Biochemist: The target is metallothionein: MEIKLESIITCPNCGHKKEEIMPTNACQYFYECEKCKTMLKPLEGDCCVYCSYGSVKCPPIQEGAKCC

The starting antibody Fv is: VH: QVQLLESGGKLVKPGGSLRLSCAASGFTFSSNTMIWIRQAPGKGLEWISYIIPSPDEAIYADSLMGRFTISRDNAKNSLYLQMNSLRTEDTAVYYCARGKLLNGRHLSELIDYAHWGQGTLVTVSS VL: DIVMTQSPLSLPVTPGEPASISCRSSQSLVRPNVITLLEWYLQKPGQSPQLLIYLVSNRASGVPDRFSGSGSGTDFTLKISRVEAEDAGVYYCMQILDGQYTFGGGTKVEIK

Structure prediction before any mutation:
Amino acid sequence: MEIKLESIITCPNCGHKKEEIMPTNACQYFYECEKCKTMLKPLEGDCCVYCSYGSVKCPPIQEGAKCC
Amino acid sequence: QVQLLESGGKLVKPGGSLRLSCAASGFTFSSNTMIWIRQAPGKGLEWISYIIPSPDEAIYADSLMGRFTISRDNAKNSLYLQMNSLRTEDTAVYYCARGKLLNGRHLSELIDYAHWGQGTLVTVSS
Amino acid sequence: DIVMTQSPLSLPVTPGEPASISCRSSQSLVRPNVITLLEWYLQKPGQSPQLLIYLVSNRASGVPDRFSGSGSGTDFTLKISRVEAEDAGVYYCMQILDGQYTFGGGTKVEIK
């Protein structure tokens, strides 16, 4: 199974989309939308912003880890 | 070290135009949000606009949209503010600033390194 | 548009005494799943502004621990536990919401 490192994150506030290279060894909990400056955190139940707002889940979750 | 140096401020007559510049060094200019803020003499700070990287997209203060245009030249590490139809109320020191990126796993990892230039004075008077 | 109102406008302080500066927004800055973007700046005489506090309560690098920020909703406070002569200047709060930056009107702290 191939782990995807690229994710398109979509800001839930303004809709701005950005392709990001996700960290492989950590969950990213805080993310600032560069357009509207909204500082995001994951939705309840998600470990990282990519799981909540990204096109793919973060690498640890893709590998079957629990919340980082 | 991050350095920001504004230039181009001078005396202009009402109705005139002026372009300000901000020379940047010490960071990857093309990947950073850049910001213009002004301060009228004896008054407080007022945000004007910012431009986000790749592709360049400008965001303006709602009250100032239409007369000012922010732009950047990544090859020259330079930020610009084109000001048209100048009014006496536009008399101010104009600062450029680097926006910060606040991403991380914990709040303690979020480092805000907002950097401001020294400012350039624009005087609009007849 | 959000309006940020600071009080007091002028604050004379005896060295070594505490100081407290209030910043109030015209609408709540607290939103679900979003961190409040509220900052405090100090502009010393003849200088450009410098960041003191970001994200309501986090001290910027090199800022002494006598500075602290707090607040939620519409009400935010900067406290200086023991004012020193170098703390003189004008303090500004600033918020960011939906890409709009709004500064408070400023509080001038004078050492008496």

Structural biologist: Every structure and binding effect here is computed, not measured.

Biochemist: Numbering sequentially along each chain, what do heavy-chain H106->F and light-chain L37->F do?

Structural biologist: H106 grazes target F30, while L37 rests against target K37 and M39. Predicted binding is about the same, so the starting design remains the parent, the best so far. F106 still only grazes F30, and F37 just brushes target E32 and K37. Neither ring seems to find a surface to settle on.

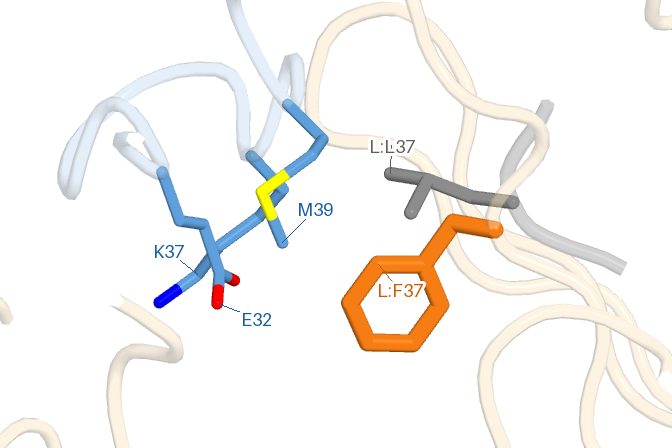
Light-chain L37->F near target E32, K37 and M39, with the old side chain gray, the new one orange and target residues blue. The close-ups each come from a single predicted structure, whose polar contacts are dashed; the text counts only contacts that most of the models share.

Biochemist: What about light-chain N33->S and I35->L?

Structural biologist: These CDR-L1 residues make backbone hydrogen bonds to target K41 and M39 respectively, and I35 also lies against target F30 and M39. Predicted affinity hardly moves, and the parent stays. Those contacts survive, while heavy-chain R105 reaches target A26 and light-chain R31 hydrogen-bonds to target T38. Conservative swaps probably leave the backbone pairing undisturbed.

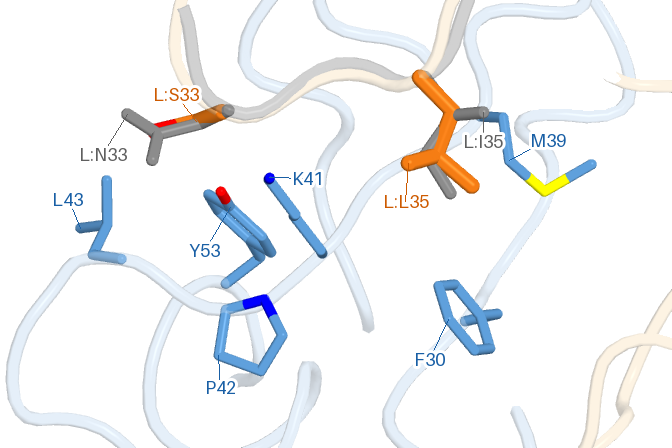
Light-chain N33->S and I35->L near target F30, M39 and K41.

Biochemist: And heavy-chain L101->Y with light-chain N33->V?

Structural biologist: L101 only skims target E32, and N33 has its backbone bond to target K41. The variant is about as likely to bind, by the model, and is set aside. Y101 remains peripheral and V33 keeps the bond, suggesting that the asparagine side chain is dispensable.

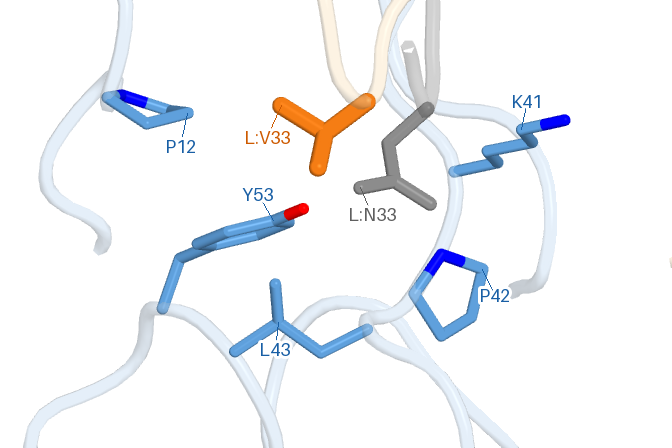
Light-chain N33->V near target K41, P42 and L43.

Biochemist: How do light-chain R31->L and G99->W fare?

Structural biologist: R31 hydrogen-bonds to target N13, and G99 in CDR-L3 pairs backbones with target C36. Predicted binding is weaker, so both are dropped. There is no reliable pose to inspect. Leucine cannot supply a side-chain hydrogen bond, and tryptophan may crowd the backbone pairing, but either could be responsible.

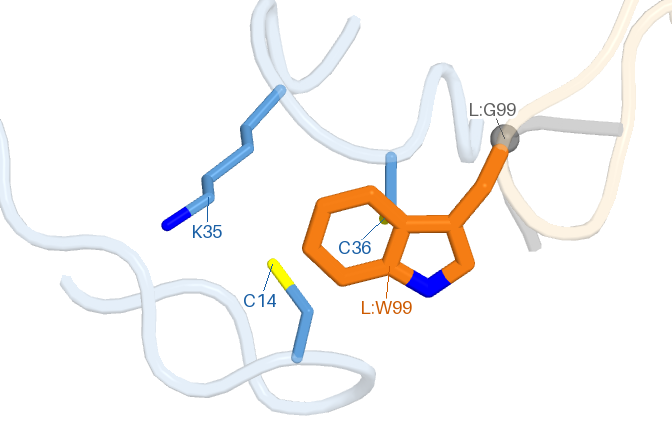
Light-chain G99->W near target C14, K35 and C36.

Biochemist: Take heavy-chain E57->R and L101->M, with light-chain N33->R and Y101->R.

Structural biologist: E57 forms a salt bridge with target K35, and N33 bonds to the target K41 backbone. L101 and Y101 lightly touch target E32 and K37 respectively. Predicted affinity falls, and the parent stands. The complex cannot be placed with confidence, but putting arginines near target lysines, while removing a salt bridge, plausibly causes repulsion.

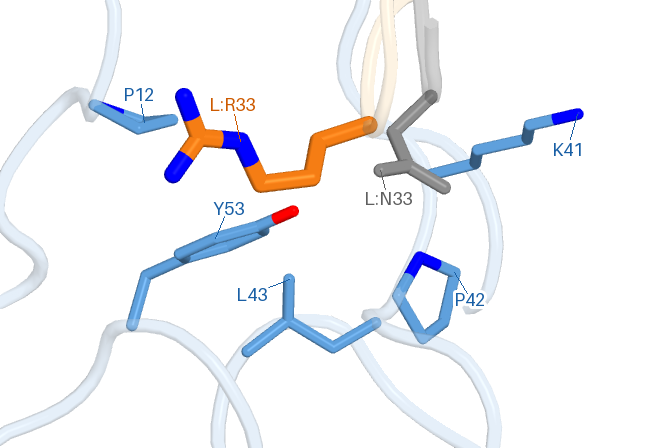
Light-chain N33->R near target K41, L43 and Y53.

Biochemist: What happens with heavy-chain N103->Y and G104->Y, plus light-chain R31->D and N33->T?

Structural biologist: In CDR-H3, N103 contacts target Y31 and the E32 backbone, while G104 makes backbone hydrogen bonds with target Y29 and F30. R31 and N33 bond to target N13 and K41. Predicted binding is far weaker, and nothing is kept. The pose is uncertain. Adjacent tyrosines might obstruct the close approach of CDR-H3, though the light-chain mutations could contribute.

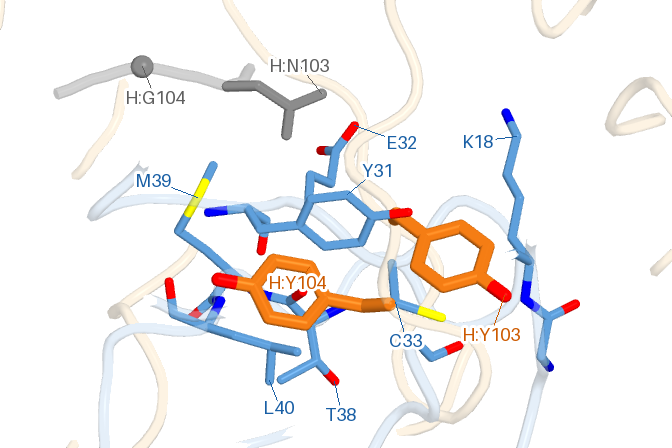
Heavy-chain N103->Y and G104->Y overlaid on the parent's pose, near target Y31, E32 and M39.

Biochemist: Suppose the light chain takes R31->K, N33->K, I35->R and L37->M.

Structural biologist: Those positions hold target N13, the K41 backbone, F30 and M39, and K37 and M39, respectively. This variant is much less likely to bind, by the model, and is discarded. No dependable pose emerges. My suspicion is that arginine at 35 puts charge against a hydrophobic patch, but this trial does not isolate it.

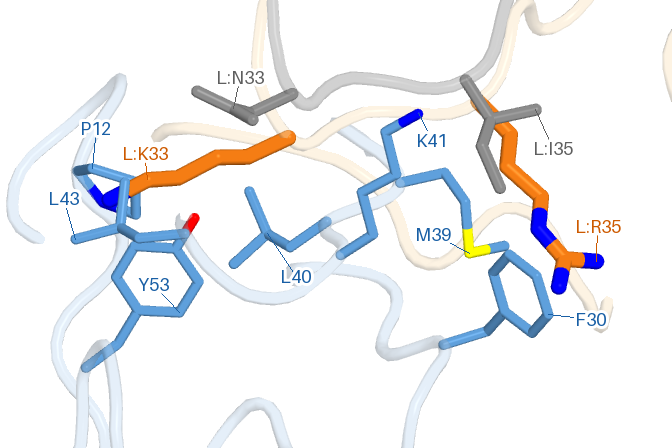
Light-chain N33->K and I35->R overlaid on the parent's pose, near target F30, M39 and K41.

Biochemist: What about heavy-chain G104->W with light-chain Y101->E?

Structural biologist: G104 pairs with the backbone of target Y29 and F30, and Y101 sits at the edge of target K37. Predicted affinity falls sharply, leaving the parent in place. Without a trustworthy pose I can only infer that this stretch of CDR-H3 needs glycine's small size or flexibility. Losing the tyrosine may matter too.

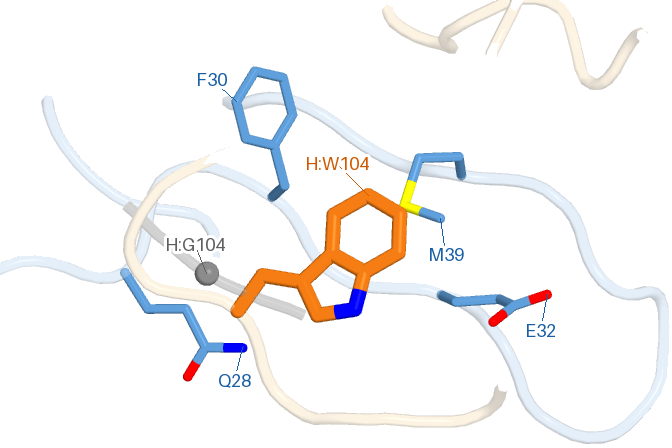
Heavy-chain G104->W near target Q28, F30, E32 and M39.

Biochemist: And heavy-chain L110->F with light-chain V34->H?

Structural biologist: L110 leans on target F30, and V34 on target T38. The pair is expected to hurt badly and is not retained. The binding arrangement is unresolved. Both replacements are bulkier, so crowding at either site is possible.

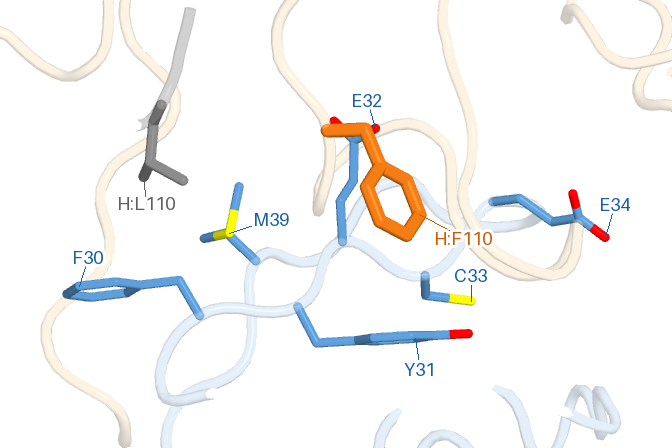
Heavy-chain L110->F overlaid on the parent's pose, near target F30 and M39.

Biochemist: What do light-chain R31->K and L37->S do together?

Structural biologist: R31 donates a hydrogen bond to target N13, and L37 nestles against target K37 and M39. Predicted binding is stronger, and this becomes the parent. Light-chain K31 preserves the bond, while S37 hardly reaches the target. Light-chain L55 now contacts target M39, and heavy-chain T33 packs against target K37. The smaller serine may let its neighbors close in, although the lysine could share the credit.

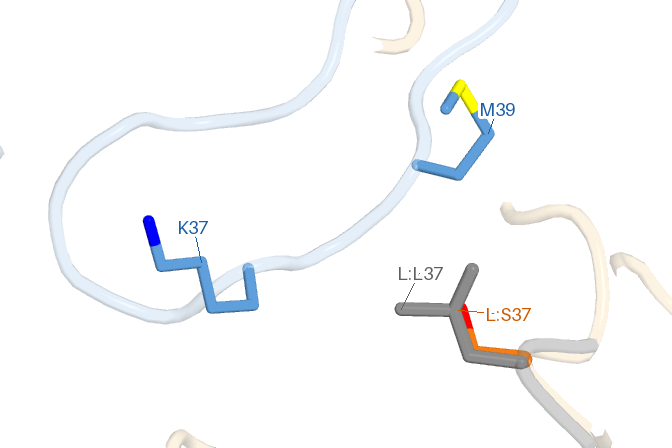
Light-chain L37->S near target K37 and M39.

Biochemist: From there, how do heavy-chain Y50->L and light-chain N33->D fare?

Structural biologist: Y50 in CDR-H2 hydrogen-bonds to the target K35 backbone and lies along target K37. N33 pairs with target K41. Predicted affinity is much lower, so both are rejected. No convincing pose remains. Since light-chain 33 tolerated serine and valine, I suspect the lost tyrosine hydroxyl and ring, though aspartate's charge is untested alone.

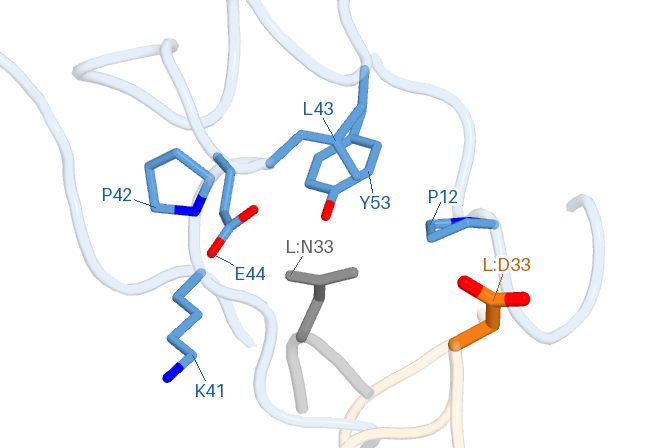
Light-chain N33->D overlaid on the parent's pose, near target K41, L43 and E44.

Biochemist: What about heavy-chain I52->R and G104->S?

Structural biologist: I52 rests on target E34 and K35, and G104 bonds to the backbone of target Y29 and F30. The model makes this variant far less likely to bind, and the parent holds. The pose is unreliable. Arginine may be repelled by K35, or even serine may be too much at 104. Every replacement of that glycine accompanies a large predicted loss, though always alongside other mutations.

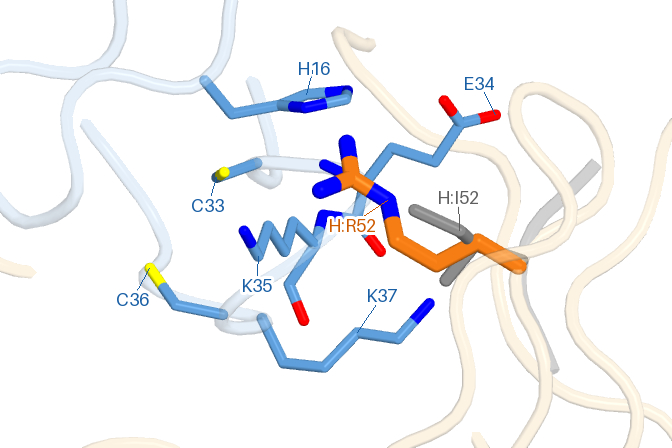
Heavy-chain I52->R overlaid on the parent's pose, near target E34, K35 and K37.

Biochemist: Consider heavy-chain L110->P with light-chain V30->D.

Structural biologist: L110 contacts target F30, whereas V30 has no consistent target contact. Predicted affinity rises, and both mutations enter the parent. Neither new residue steadily touches the target, but heavy-chain K100 gains a salt bridge to target E32. Proline might reshape CDR-H3; the direct contacts do not explain the gain.

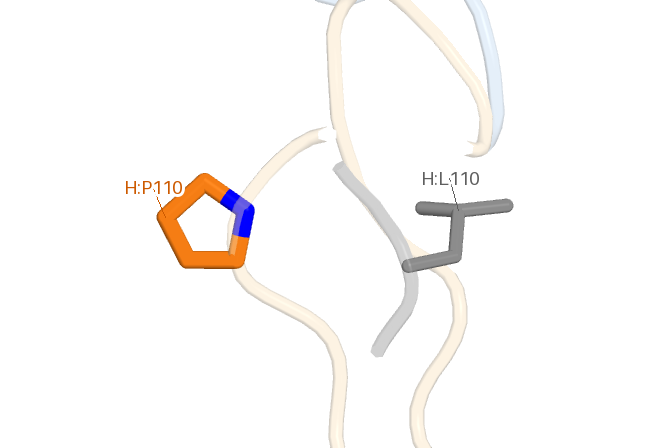
Heavy-chain L110->P with the earlier binder overlaid on the new pose, and no target residue near enough to draw.

Biochemist: What comes of heavy-chain P55->D, D56->N, G99->D and L101->K?

Structural biologist: None of those residues has a lasting target contact in the parent. Together the mutations are expected to help, and all are carried forward. Only D99 engages directly, forming a salt bridge with target K37, though it also approaches the like-charged target E32. Heavy-chain S54 gains hydrogen bonds to target E34 as heavy-chain P53 loses contact there. The salt bridge and an adjusted CDR-H2 are both plausible causes.

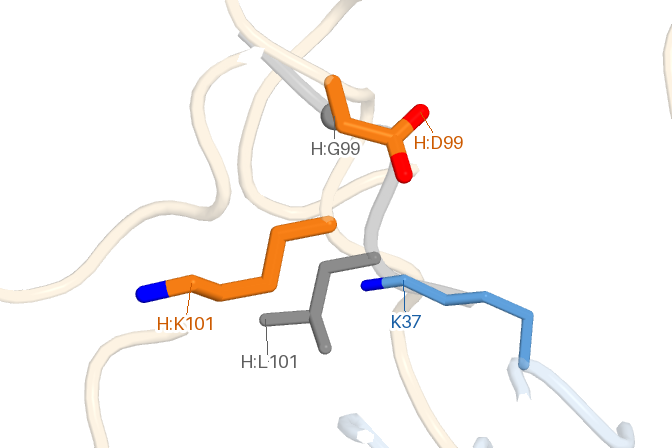
Heavy-chain G99->D and L101->K, with target K37.

Biochemist: And heavy-chain K100->Y with light-chain Y101->W?

Structural biologist: In this parent K100 only brushes target E32, while Y101 lies against target K37. Predicted binding is essentially unchanged, so neither is adopted. Both new rings make only glancing contact. Heavy-chain T33 loses its hydrogen bond to target K37, and heavy-chain S54 its backbone bond to target E34, apparently at little net cost.

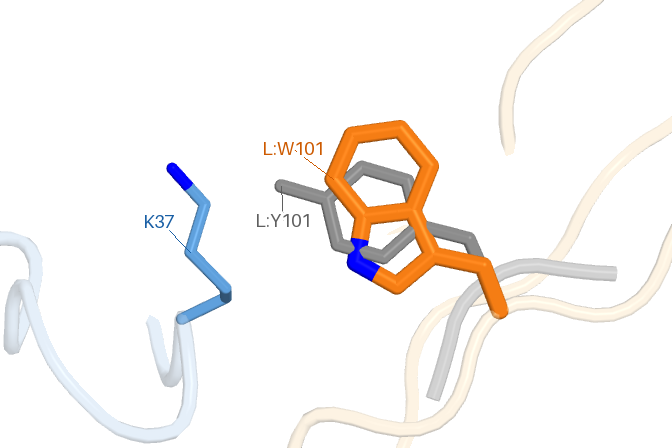
Light-chain Y101->W beside target K37.

Biochemist: How about heavy-chain L107->V and light-chain V34->S?

Structural biologist: L107 sits against target F30, and V34 against target T38. Predicted affinity holds level, and the parent is retained. V107 still reaches F30, S34 skims target T38 through K41, and light-chain K31 adds packing with target N13. Smaller side chains seem acceptable at both positions.

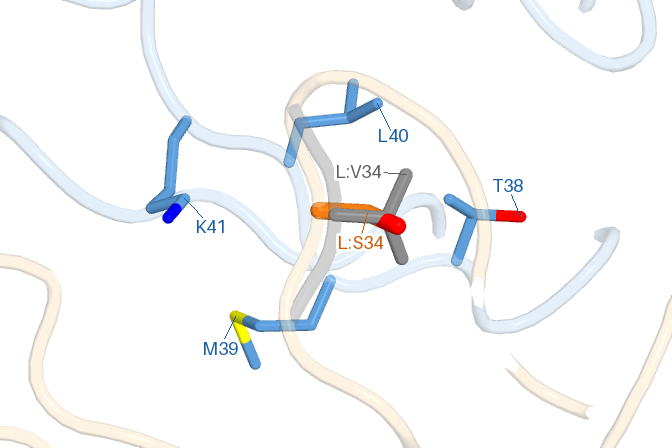
Light-chain V34->S near target T38, M39, L40 and K41.

Biochemist: What about heavy-chain T33->W, Y50->D and I52->Y, with light-chain I96->W?

Structural biologist: T33, Y50 and I96 surround target K37, with T33 hydrogen-bonding to it. Y50 also bonds to the target K35 backbone, and I52 covers target E34 and K35. Predicted binding is much weaker, and the set is dropped. Yet D50 forms a salt bridge with K37, the new rings pack along target E34 to K37, and W96 bonds to the target C36 backbone. The original T33 and Y50 hydrogen bonds disappear, as do heavy-chain S54's bonds to E34 and heavy-chain E57's packing with K35. Added bulk probably displaces a well-fitted polar network.

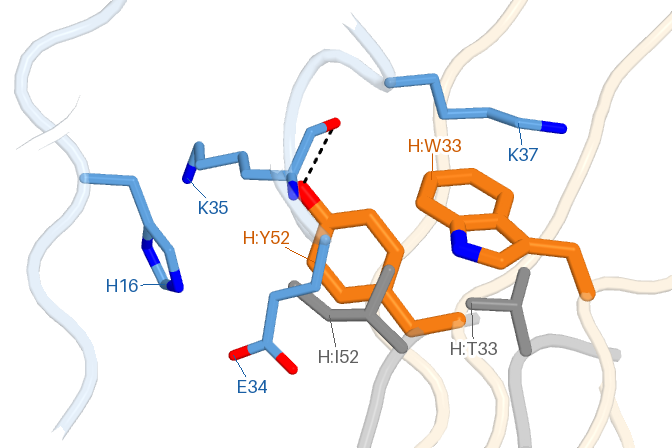
Heavy-chain T33->W and I52->Y near target E34, K35 and K37.

Biochemist: And heavy-chain L107->Y with light-chain S37->Q?

Structural biologist: L107 contacts target F30, and S37 scarcely meets target K37 and M39. By the model, binding is neither more nor less likely, so the parent stays. Y107 spans target F30 and M39. Q37 hydrogen-bonds to target E32 and the K37 backbone and touches M39, while heavy-chain D99 no longer sits close to E32. These contacts look favorable and do not explain the flat outcome; burying polar groups may offset them.

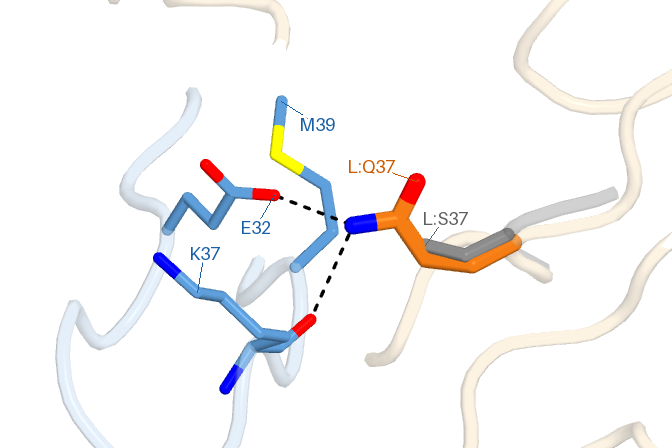
Light-chain S37->Q near target E32, K37 and M39.

Biochemist: Which design is best overall?

Structural biologist: The one combining light-chain V30->D, R31->K and L37->S with heavy-chain P55->D, D56->N, G99->D, L101->K and L110->P. Its predicted binding is far stronger than the starting design's, with moderate confidence in the interface. Its sequence is: VH: QVQLLESGGKLVKPGGSLRLSCAASGFTFSSNTMIWIRQAPGKGLEWISYIIPSDNEAIYADSLMGRFTISRDNAKNSLYLQMNSLRTEDTAVYYCARDKKLNGRHLSEPIDYAHWGQGTLVTVSS VL: DIVMTQSPLSLPVTPGEPASISCRSSQSLDKPNVITSLEWYLQKPGQSPQLLIYLVSNRASGVPDRFSGSGSGTDFTLKISRVEAEDAGVYYCMQILDGQYTFGGGTKVEIK

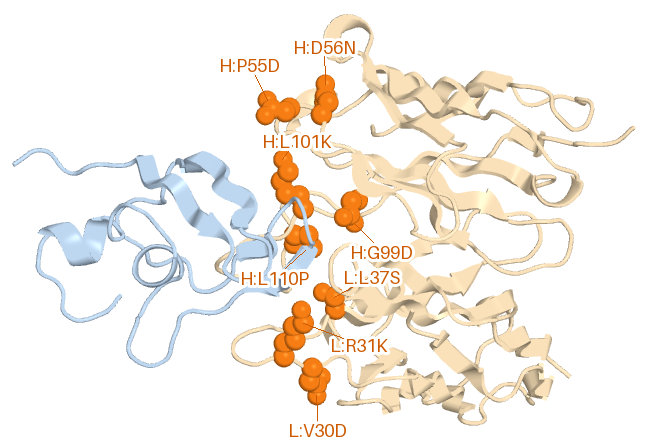
The final complex, with the target pale blue, the binder pale orange and side chains that differ from the start as orange spheres.

Biochemist: So what does this target want from a binder?

Structural biologist: The predictions favor a close, partly polar fit around target K37: heavy-chain T33 for a hydrogen bond, D99 for a salt bridge, and Y50 with light-chain I96 and Y101 for packing. Beside it, target E34 and K35 are met by heavy-chain I52, the hydroxyl of S54 and acidic E57.

Target F30 and M39 suit hydrophobic side chains, supplied by heavy-chain L102 and L107 and light-chain I35 and L55. Backbone pairing comes from heavy-chain G104 and light-chain N33, I35 and G99, and both glycines look worth preserving. A hydrogen-bond donor at light-chain 31 serves target N13, while light-chain 37 can be small or polar.

With the caveat that mutations were always combined, the predictions argue against positive charge facing the target's lysines or hydrophobic patch, replacing heavy-chain Y50, and crowding target K37 with several large rings. Extra contacts alone do not reliably raise predicted affinity.